Recognition of a bacterial tail terminator by a minibinder

The surface that the binder covered on its target, a bacterial tail terminator protein, was formed mostly by one long helix, with help from nearby loops and the end of a shorter helix. Leucines lay among arginines and acidic residues, giving a mixed face of nonpolar and charged side chains. The binder was a 63-residue chain of two helices joined by a loop.

Target sequence: MTDLHDREAPDSEDFVVHWLAPLLRSATERETDDVLPFAVVQQISGDDDVDTGTAEDAIQVDWFDRARDGMEAAQRSKLTAREGHRRMLLLAHDLPAIEVSDGTTVGADYLTTTMKPTRMPYADEKIVRYVSRYRLGTSFVAAP

Starting binder sequence: MSEKERLEKFLEELGELADFYRRHMLLAREFRERGLPVDEEEVREVKEMTERELERLIEKYFG

Folding the sequences together gives this model.
Amino acid sequence: MTDLHDREAPDSEDFVVHWLAPLLRSATERETDDVLPFAVVQQISGDDDVDTGTAEDAIQVDWFDRARDGMEAAQRSKLTAREGHRRMLLLAHDLPAIEVSDGTTVGADYLTTTMKPTRMPYADEKIVRYVSRYRLGTSFVAAP
Amino acid sequence: MSEKERLEKFLEELGELADFYRRHMLLAREFRERGLPVDEEEVREVKEMTERELERLIEKYFG
Repeated sequence: MTDLHDREAPDSEDFVVHWLAPLLRSATERETDDVLPFAVVQQISGDDDVDTGTAEDAIQVDWFDRARDGMEAAQRSKLTAREGHRRMLLLAHDLPAIEVSDGTTVGADYLTTTMKPTRMPYADEKIVRYVSRYRLGTSFVAAP
Repeated sequence: MSEKERLEKFLEELGELADFYRRHMLLAREFRERGLPVDEEEVREVKEMTERELERLIEKYFG
């Protein structure tokens, strides 16, 4: 493909949000009163390759949880983050094609882990944040 | 706390515990179906924690 007529890199954030939906609530930003556990999906960098019609995006997922049911926030959040990371590993194994919010179908070409879930500081002491990062490869889709 | 309020709160907490358990066990099953490695110690720990928490909930509301 020598140009990008009517094709563009897909919305990787929305793709990952759709992938995580069966496991837990997620979005590209968190609201204060959202039910925990919760995941925030952000693209933190990316590269498009117009010659191959592919994109490689750096995706960060923040996993949030709190103390509940006799578990301290750190304990519960660690389990949530490990569970979420396993869901991402299923993405890497299955390489699904998913219809995202704008009606396009996005397929994963590969997903690799660049940072396993790691606890990070968070302003609200009642909530524990874990962060993981991935490299997600996708192919260009028809522009909406 | 009325008997109705106590039951409603118990069911709410039980529902959350069940969701926590379901999420972990469903993912373990999905890994097994695909031949992917499962952390069996973590599966056991989640089962044990769920059992202990259920006992605690019963005691909390009906003990």

All structures and binding effects here came from a prediction model and were plausible estimates, not measurements. Each mutant was made from the best design so far, called the current lead, and compared with it. The starting design was the first lead.

The first mutant carried E53L, in the binder's second helix. E53 had rested against target D69, placing like charges close together. Binding was computed to be much weaker, and the change was dropped. The mutant could not be placed reliably on the target, so the leucine's contacts were unknown. Removing an apparent repulsion was evidently not enough in this setting.

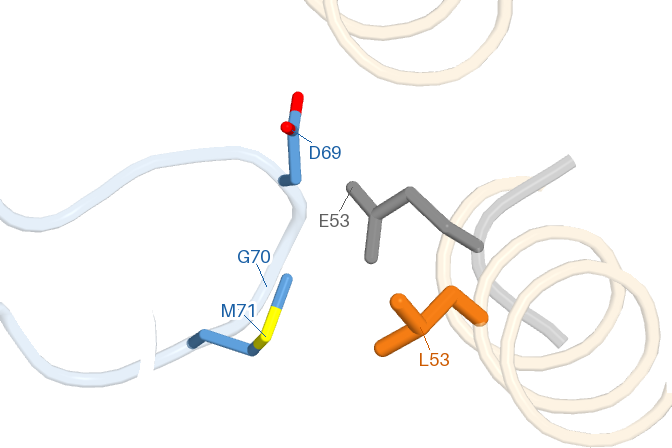
E53L is shown near target D69, G70 and M71, with the old side chain in gray, the new one in orange and target residues in blue. In every panel, a dashed line is a polar contact in that particular model; some don't hold up in repeat predictions, and the text doesn't count them.

E53K put a positive charge at the same position, where glutamate had faced target D69. This variant was predicted to lose much of its affinity. Lysine might have paired with the aspartate, but no dependable complex emerged, and the starting contacts did not explain the loss.

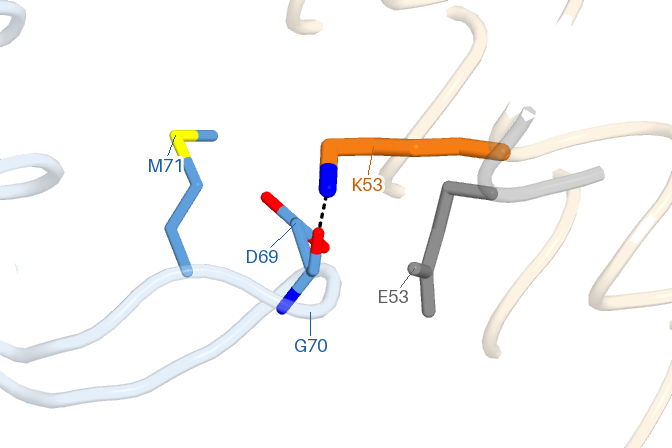
E53K is shown beside target D69, G70 and M71.

The next mutant combined E12D, R34N and L36P. Binder E12 had no regular partner. R34, at the end of the first helix, had lain against target L90, H93 and D94 and formed a salt bridge with D94, while L36 in the loop had touched H93. With these changes, predicted affinity fell steeply, and the binding mode became uncertain. Asparagine lacks arginine's reach and charge, and proline restricts the backbone, so this end of the interface may have loosened, though no single change could be blamed.

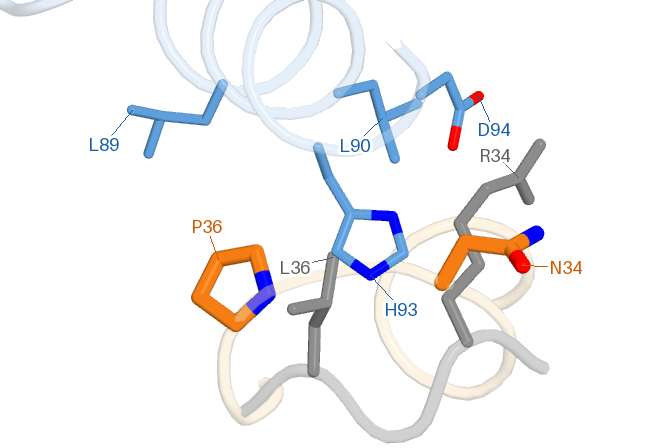
R34N and L36P are overlaid on the earlier pose, with target L89, L90, H93 and D94.

F20Q, R23K and R34P altered the first helix together. Binder F20 had contacted target M71 and L79, binder R23 had touched target L23 near the like-charged R76, and binder R34 had paired with target D94. The calculation gave far weaker binding and no trustworthy arrangement of the chains. Proline cannot form that salt bridge and tends to disturb helices, which made it a plausible cause, although the other changes could have contributed.

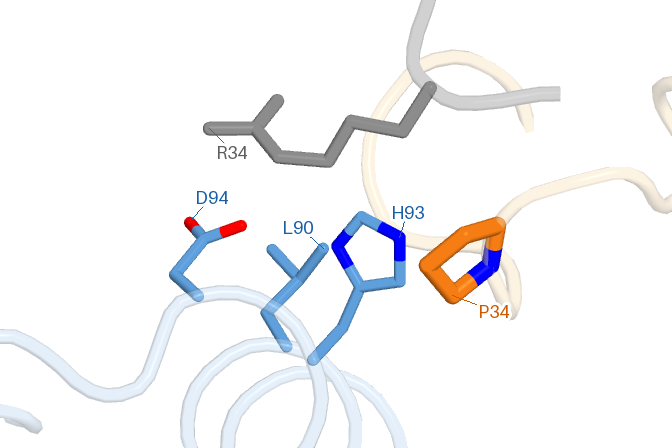
R34P is overlaid on the earlier pose, with target L90, H93 and D94.

H24T replaced a histidine in the first helix that had leaned on target E83. The mutant suffered a large loss of predicted affinity, and its position on the target was unresolved. Among the starting design's side chains, the smaller threonine may have been unable to maintain the histidine's contact.

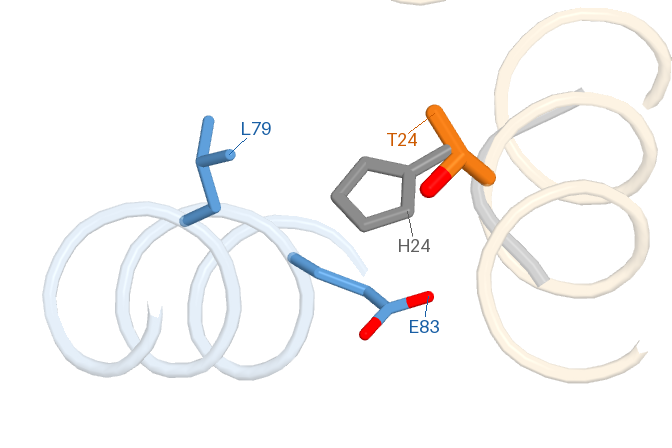
H24T is overlaid on the earlier pose, near target L79 and E83.

D39L changed a loop aspartate that had formed salt bridges with target R82 and R86. Where leucine was introduced, modelled affinity dropped sharply, and no new contacts could be assigned. A nonpolar side chain offers arginines no countercharge, and losing the aspartate may also have altered the turn between the binder's helices.

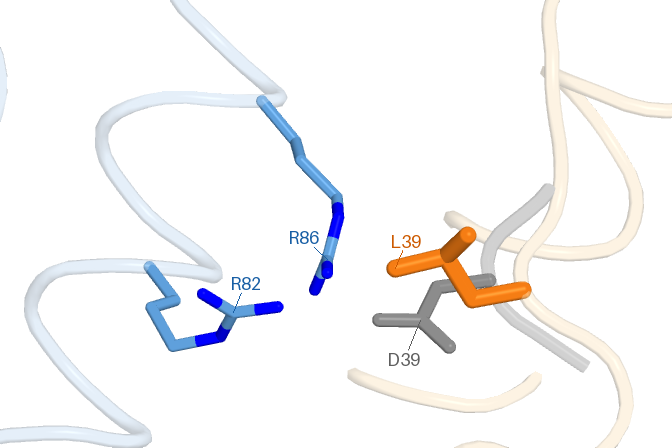
D39L is overlaid on the earlier pose, beside target R82 and R86.

R34H changed only the arginine that had spanned target L90, H93 and D94. Computed binding was much weaker, with no well-defined complex. Histidine is shorter and mostly uncharged at neutral pH, so the result suggested that this site needed a long, positive side chain able to reach D94.

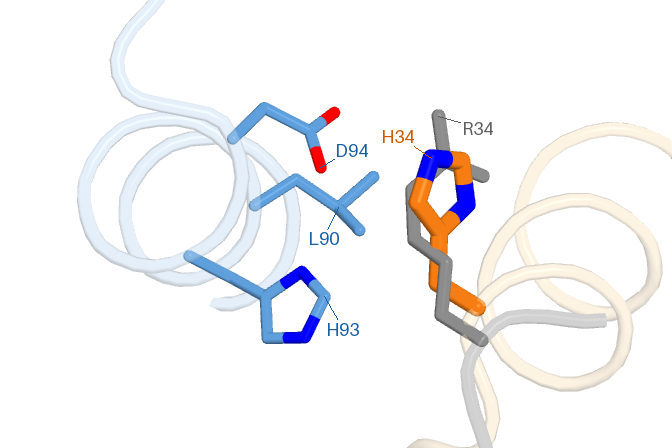
R34H is shown with target L90, H93 and D94.

Another mutant joined E16L, F20I and M49N. Binder E16 had only grazed target R68, while binder F20 and M49 had both met target M71, with F20 also reaching L79. This variant was expected to bind far less well, and its placement was unreliable. The changes removed a negative charge near R68 and reduced the nonpolar surface around M71, and either effect might have mattered.

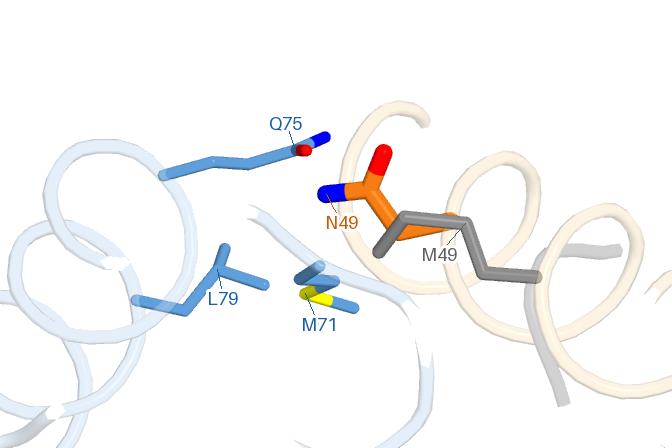
M49N is shown with target M71, Q75 and L79.

R22Q, D39E and E53Q were then tried together. Binder R22 had made marginal contact with target P22, D39 had paired with target R82 and R86, and E53 had adjoined target D69. Predicted affinity declined greatly, leaving no clear geometry to inspect. D39E preserved the charge but lengthened the side chain, and the other changes each removed a charge. Their effects could not be separated.

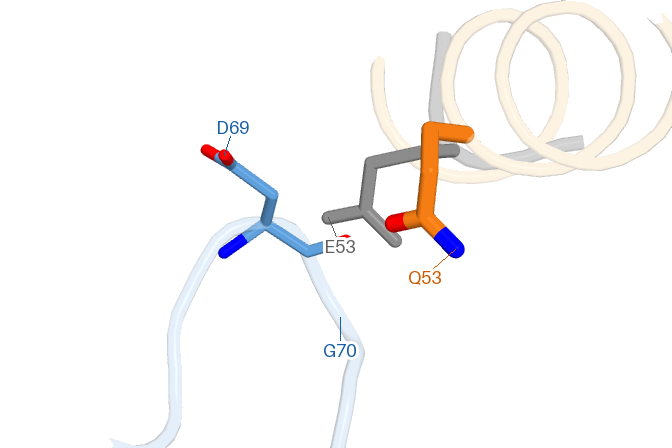
E53Q is shown next to target D69 and G70.

F31I replaced an aromatic ring in the first helix that had lain against target R86 and L90. Binding was computed to be weaker, though the loss was less severe than in the preceding mutants. The new contacts were uncertain. Isoleucine is also hydrophobic, so the ring's breadth and flatness probably helped it cover the arginine and leucine.

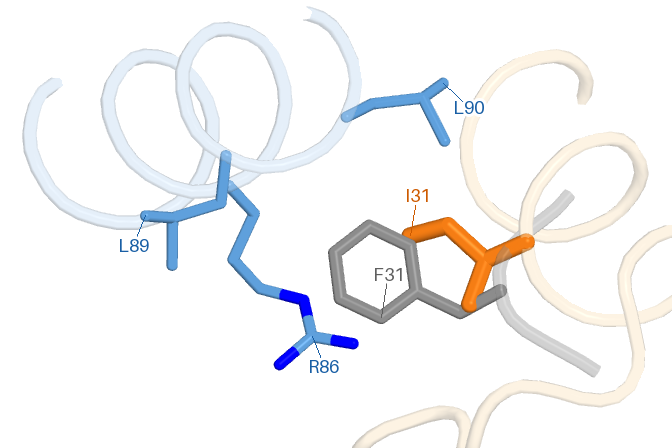
F31I is shown with target R86, L89 and L90.

L17I, F31L and E42K came next, still on the starting design. Binder L17 had brushed target D69, F31 had covered target R86 and L90, and E42 in the second helix had touched target L79 while pairing with R82 and R86. The variant lost a great deal of predicted affinity and had no credible docked position. Placing lysine opposite the arginines was the most obvious liability, although that change was not tested alone.

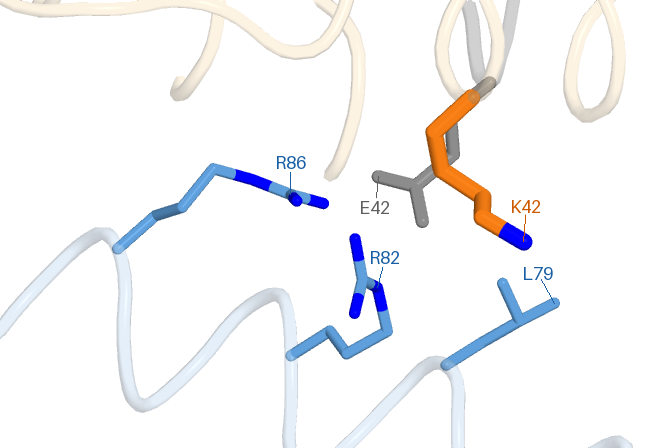
E42K is shown with target L79, R82 and R86.

E16D shortened the acidic side chain in the first helix that had scarcely reached target R68. With this change, predicted affinity climbed, and the mutant became the current lead. D16 settled against R68 and formed a salt bridge with it, while binder D39 lost its bridge to target R86. The shorter, less flexible aspartate probably held its charge in a better position for R68.

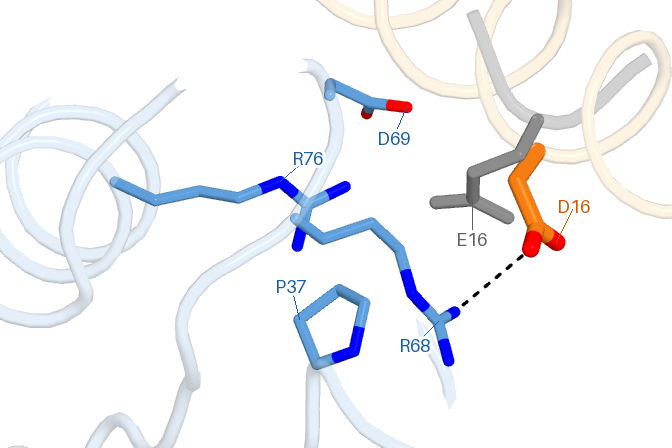
E16D is shown with target P37, R68, D69 and R76.

F20Q, H24T and L26Y were added to the lead carrying D16. Binder F20 had contacted target M71 and L79, H24 had rested on target E83, and L26 had lacked a consistent partner. Computed binding was much tighter, and all three changes were carried forward. Q20 retained contact with L79, and both Q20 and T24 formed hydrogen bonds to E83. Y26 lay against target P22 and hydrogen-bonded to R87. Elsewhere, binder D39 regained its bridge to target R86, and binder M49 met target D69.

The gain plausibly came from supplying polar partners to charged target residues while extending the interface toward P22. Yet H24T had been unfavorable alone, and F20Q had belonged to an unfavorable combination. Their effects may have depended on each other, on Y26 or on D16, so the credit belonged to the set.

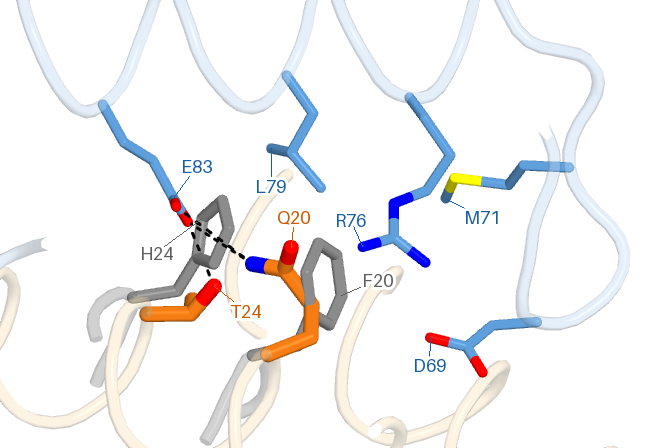
F20Q and H24T are shown with target D69, M71, R76, L79 and E83.

Y26W enlarged the ring that had touched target P22 and hydrogen-bonded to R87. The variant was predicted to lose affinity and was not kept. W26 contacted both residues but made no hydrogen bond to R87. Binder R22 also lost its hydrogen bond to the P22 backbone, and binder L17 and Q20 parted from target D69 and L79, respectively, although binder V46 reached L79. Extra ring area apparently did not compensate for the tyrosine hydroxyl.

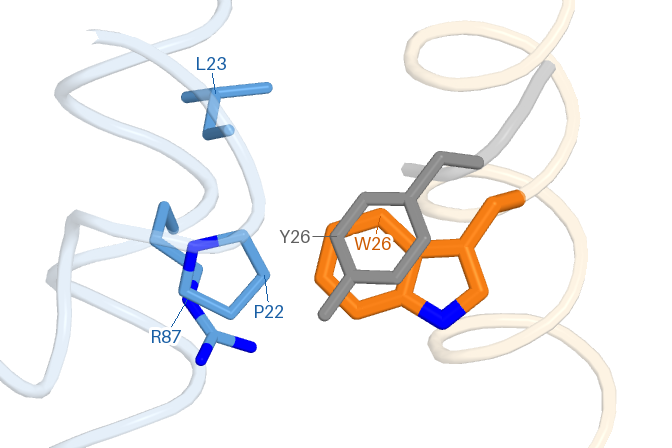
Y26W is shown with target P22, L23 and R87.

Y26E exchanged the same tyrosine, between target P22 and R87, for an acid. Here modelled affinity fell a long way, and the complex was poorly defined. Glutamate could in principle have paired with R87, but it offered no ring to cover the proline. Together, these substitutions suggested that tyrosine suited the site by combining an aromatic face with a polar tip.

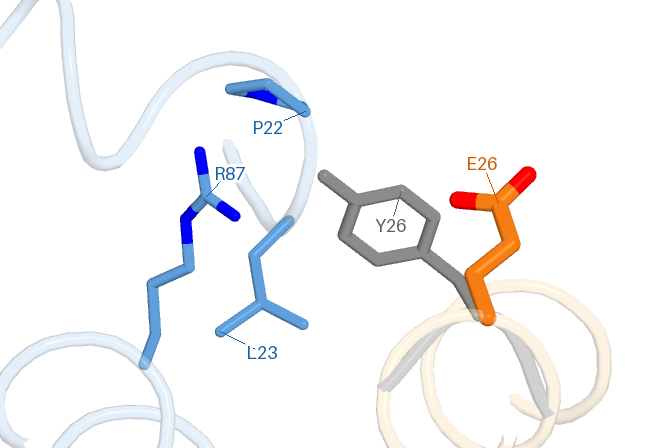
Y26E is overlaid on the earlier pose, with target P22, L23 and R87.

R23K was next made alone. In the current lead, binder R23 had contacted target L23 and P37, close to the positive R76. The prediction was for much weaker binding, and arginine stayed. K23 still touched L23 and hydrogen-bonded to its backbone, but no longer reached P37. Binder L17, Q20 and R22 lost the same contacts as with Y26W, V46 again met target L79, and binder E53 came near the like charge of target D69. Since lysine kept the charge, arginine's length and flat end group probably helped to seat the helix.

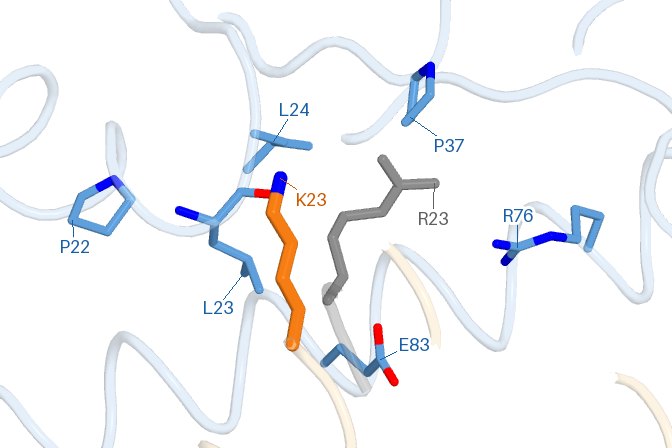
R23K is shown with target P22, L23, L24, P37, R76 and E83.

E53L was then made in the lead containing D16, Q20, T24 and Y26, where E53 still touched target D69. This variant gained predicted affinity and became the current lead. L53 lay against target R76, binder D16 acquired a salt bridge to that arginine, and binder M49 gained contacts with target E72 and Q75. Binder R23 was no longer close to the like charge of R76. In exchange, binder L17 left target D69, and Q20 lost its hydrogen bond to target E83.

The same change had been strongly unfavorable in the starting design. The intervening changes had presumably allowed a different fit around R76, in which leucine could use the nonpolar part of the arginine while aspartate met its charge.

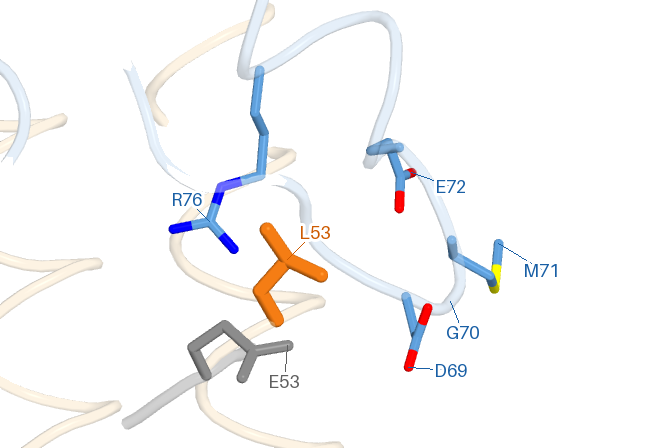
E53L is shown with target D69, G70, M71, E72 and R76.

D16Q, L27N and E30D were introduced together on this lead. Binder D16 had paired with target R68 and R76 and touched R66, near the like-charged D65. Binder L27 had nestled among target L23, E83 and R87, and binder E30 had bridged to R87 while touching L90. With these changes, expected affinity slipped badly, and the binder could not be located with confidence. A lost charge, a polar group in a packed site and a shortened acid were all possible causes.

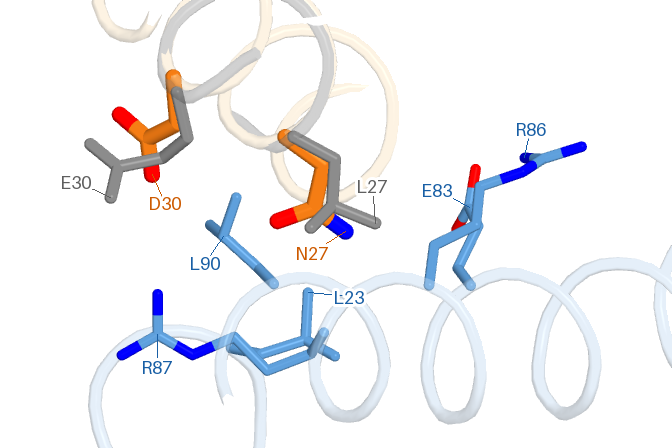
L27N and E30D are overlaid on the earlier pose, with target L23, E83, R86, R87 and L90.

R34S cut back the arginine that had lain along target L90, H93 and D94 and paired with the aspartate. Computed binding was far weaker, and the change was rejected. S34 hydrogen-bonded to D94, but the salt bridge and packing were gone. Farther away, binder D16 lost its bridge to target R76, Q20 its packing against R76, and M49 its contact with target E72. Binder Q20 and R23 gained polar interactions with target E83, though R23 again approached R76. As with the other replacements at position 34, a shorter, uncharged residue seemed unable to do arginine's work.

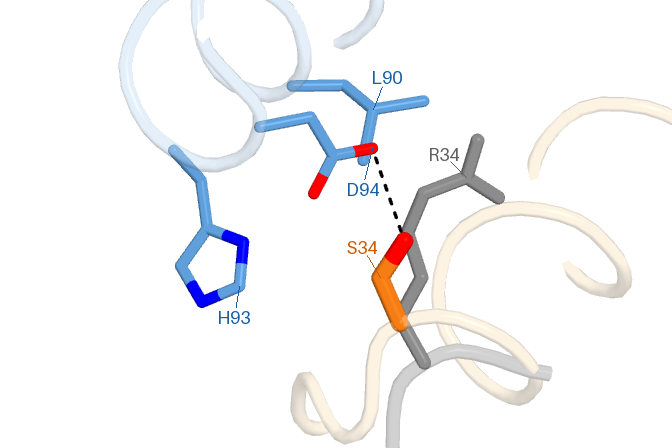
R34S is shown with target L90, H93 and D94.

The best design overall carried E16D, F20Q, H24T, L26Y and E53L. It was predicted to bind far better than the starting design, and its interface was modelled with confidence.

Final binder sequence: MSEKERLEKFLEELGDLADQYRRTMYLAREFRERGLPVDEEEVREVKEMTERLLERLIEKYFG

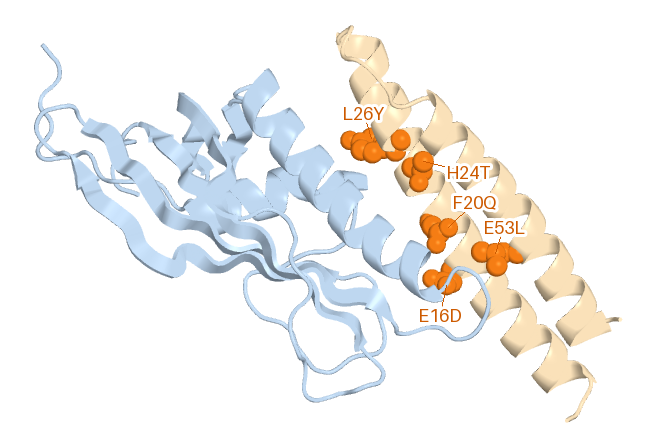
The whole final complex is shown with the target in pale blue, the binder in pale orange and the side chains that differ from the start as orange spheres.

The predictions favored a binder whose first helix carried most of the interface, with a salt bridge near each end: aspartate at 16 for target R68 and R76, and arginine at 34 for target D94 and the adjoining L90 and H93. Between them, single changes supported arginine at 23 against target L23 and P37, tyrosine at 26 for P22 and R87, and phenylalanine at 31 over R86 and L90. Glutamine at 20 and threonine at 24 supplied hydrogen bonds to target R76 and E83, respectively, while leucine at 27 and glutamate at 30 met R87, though support for these came only from combined changes.

On the second helix, the favored design offered E42 to target R82 and R86, nonpolar M49 and L53 to R76, and the untested R52 and R56 to E72. Aspartate at 39 seemed worth keeping in the loop, although it was not among the final contacts. The predictions argued against shortening the arginines at 23 and 34, replacing the rings at 26 and 31, or putting nonpolar or positive side chains in place of the acids near target R82 and R86. They favored threonine at 24 and leucine at 53 only alongside the other changes in the first helix.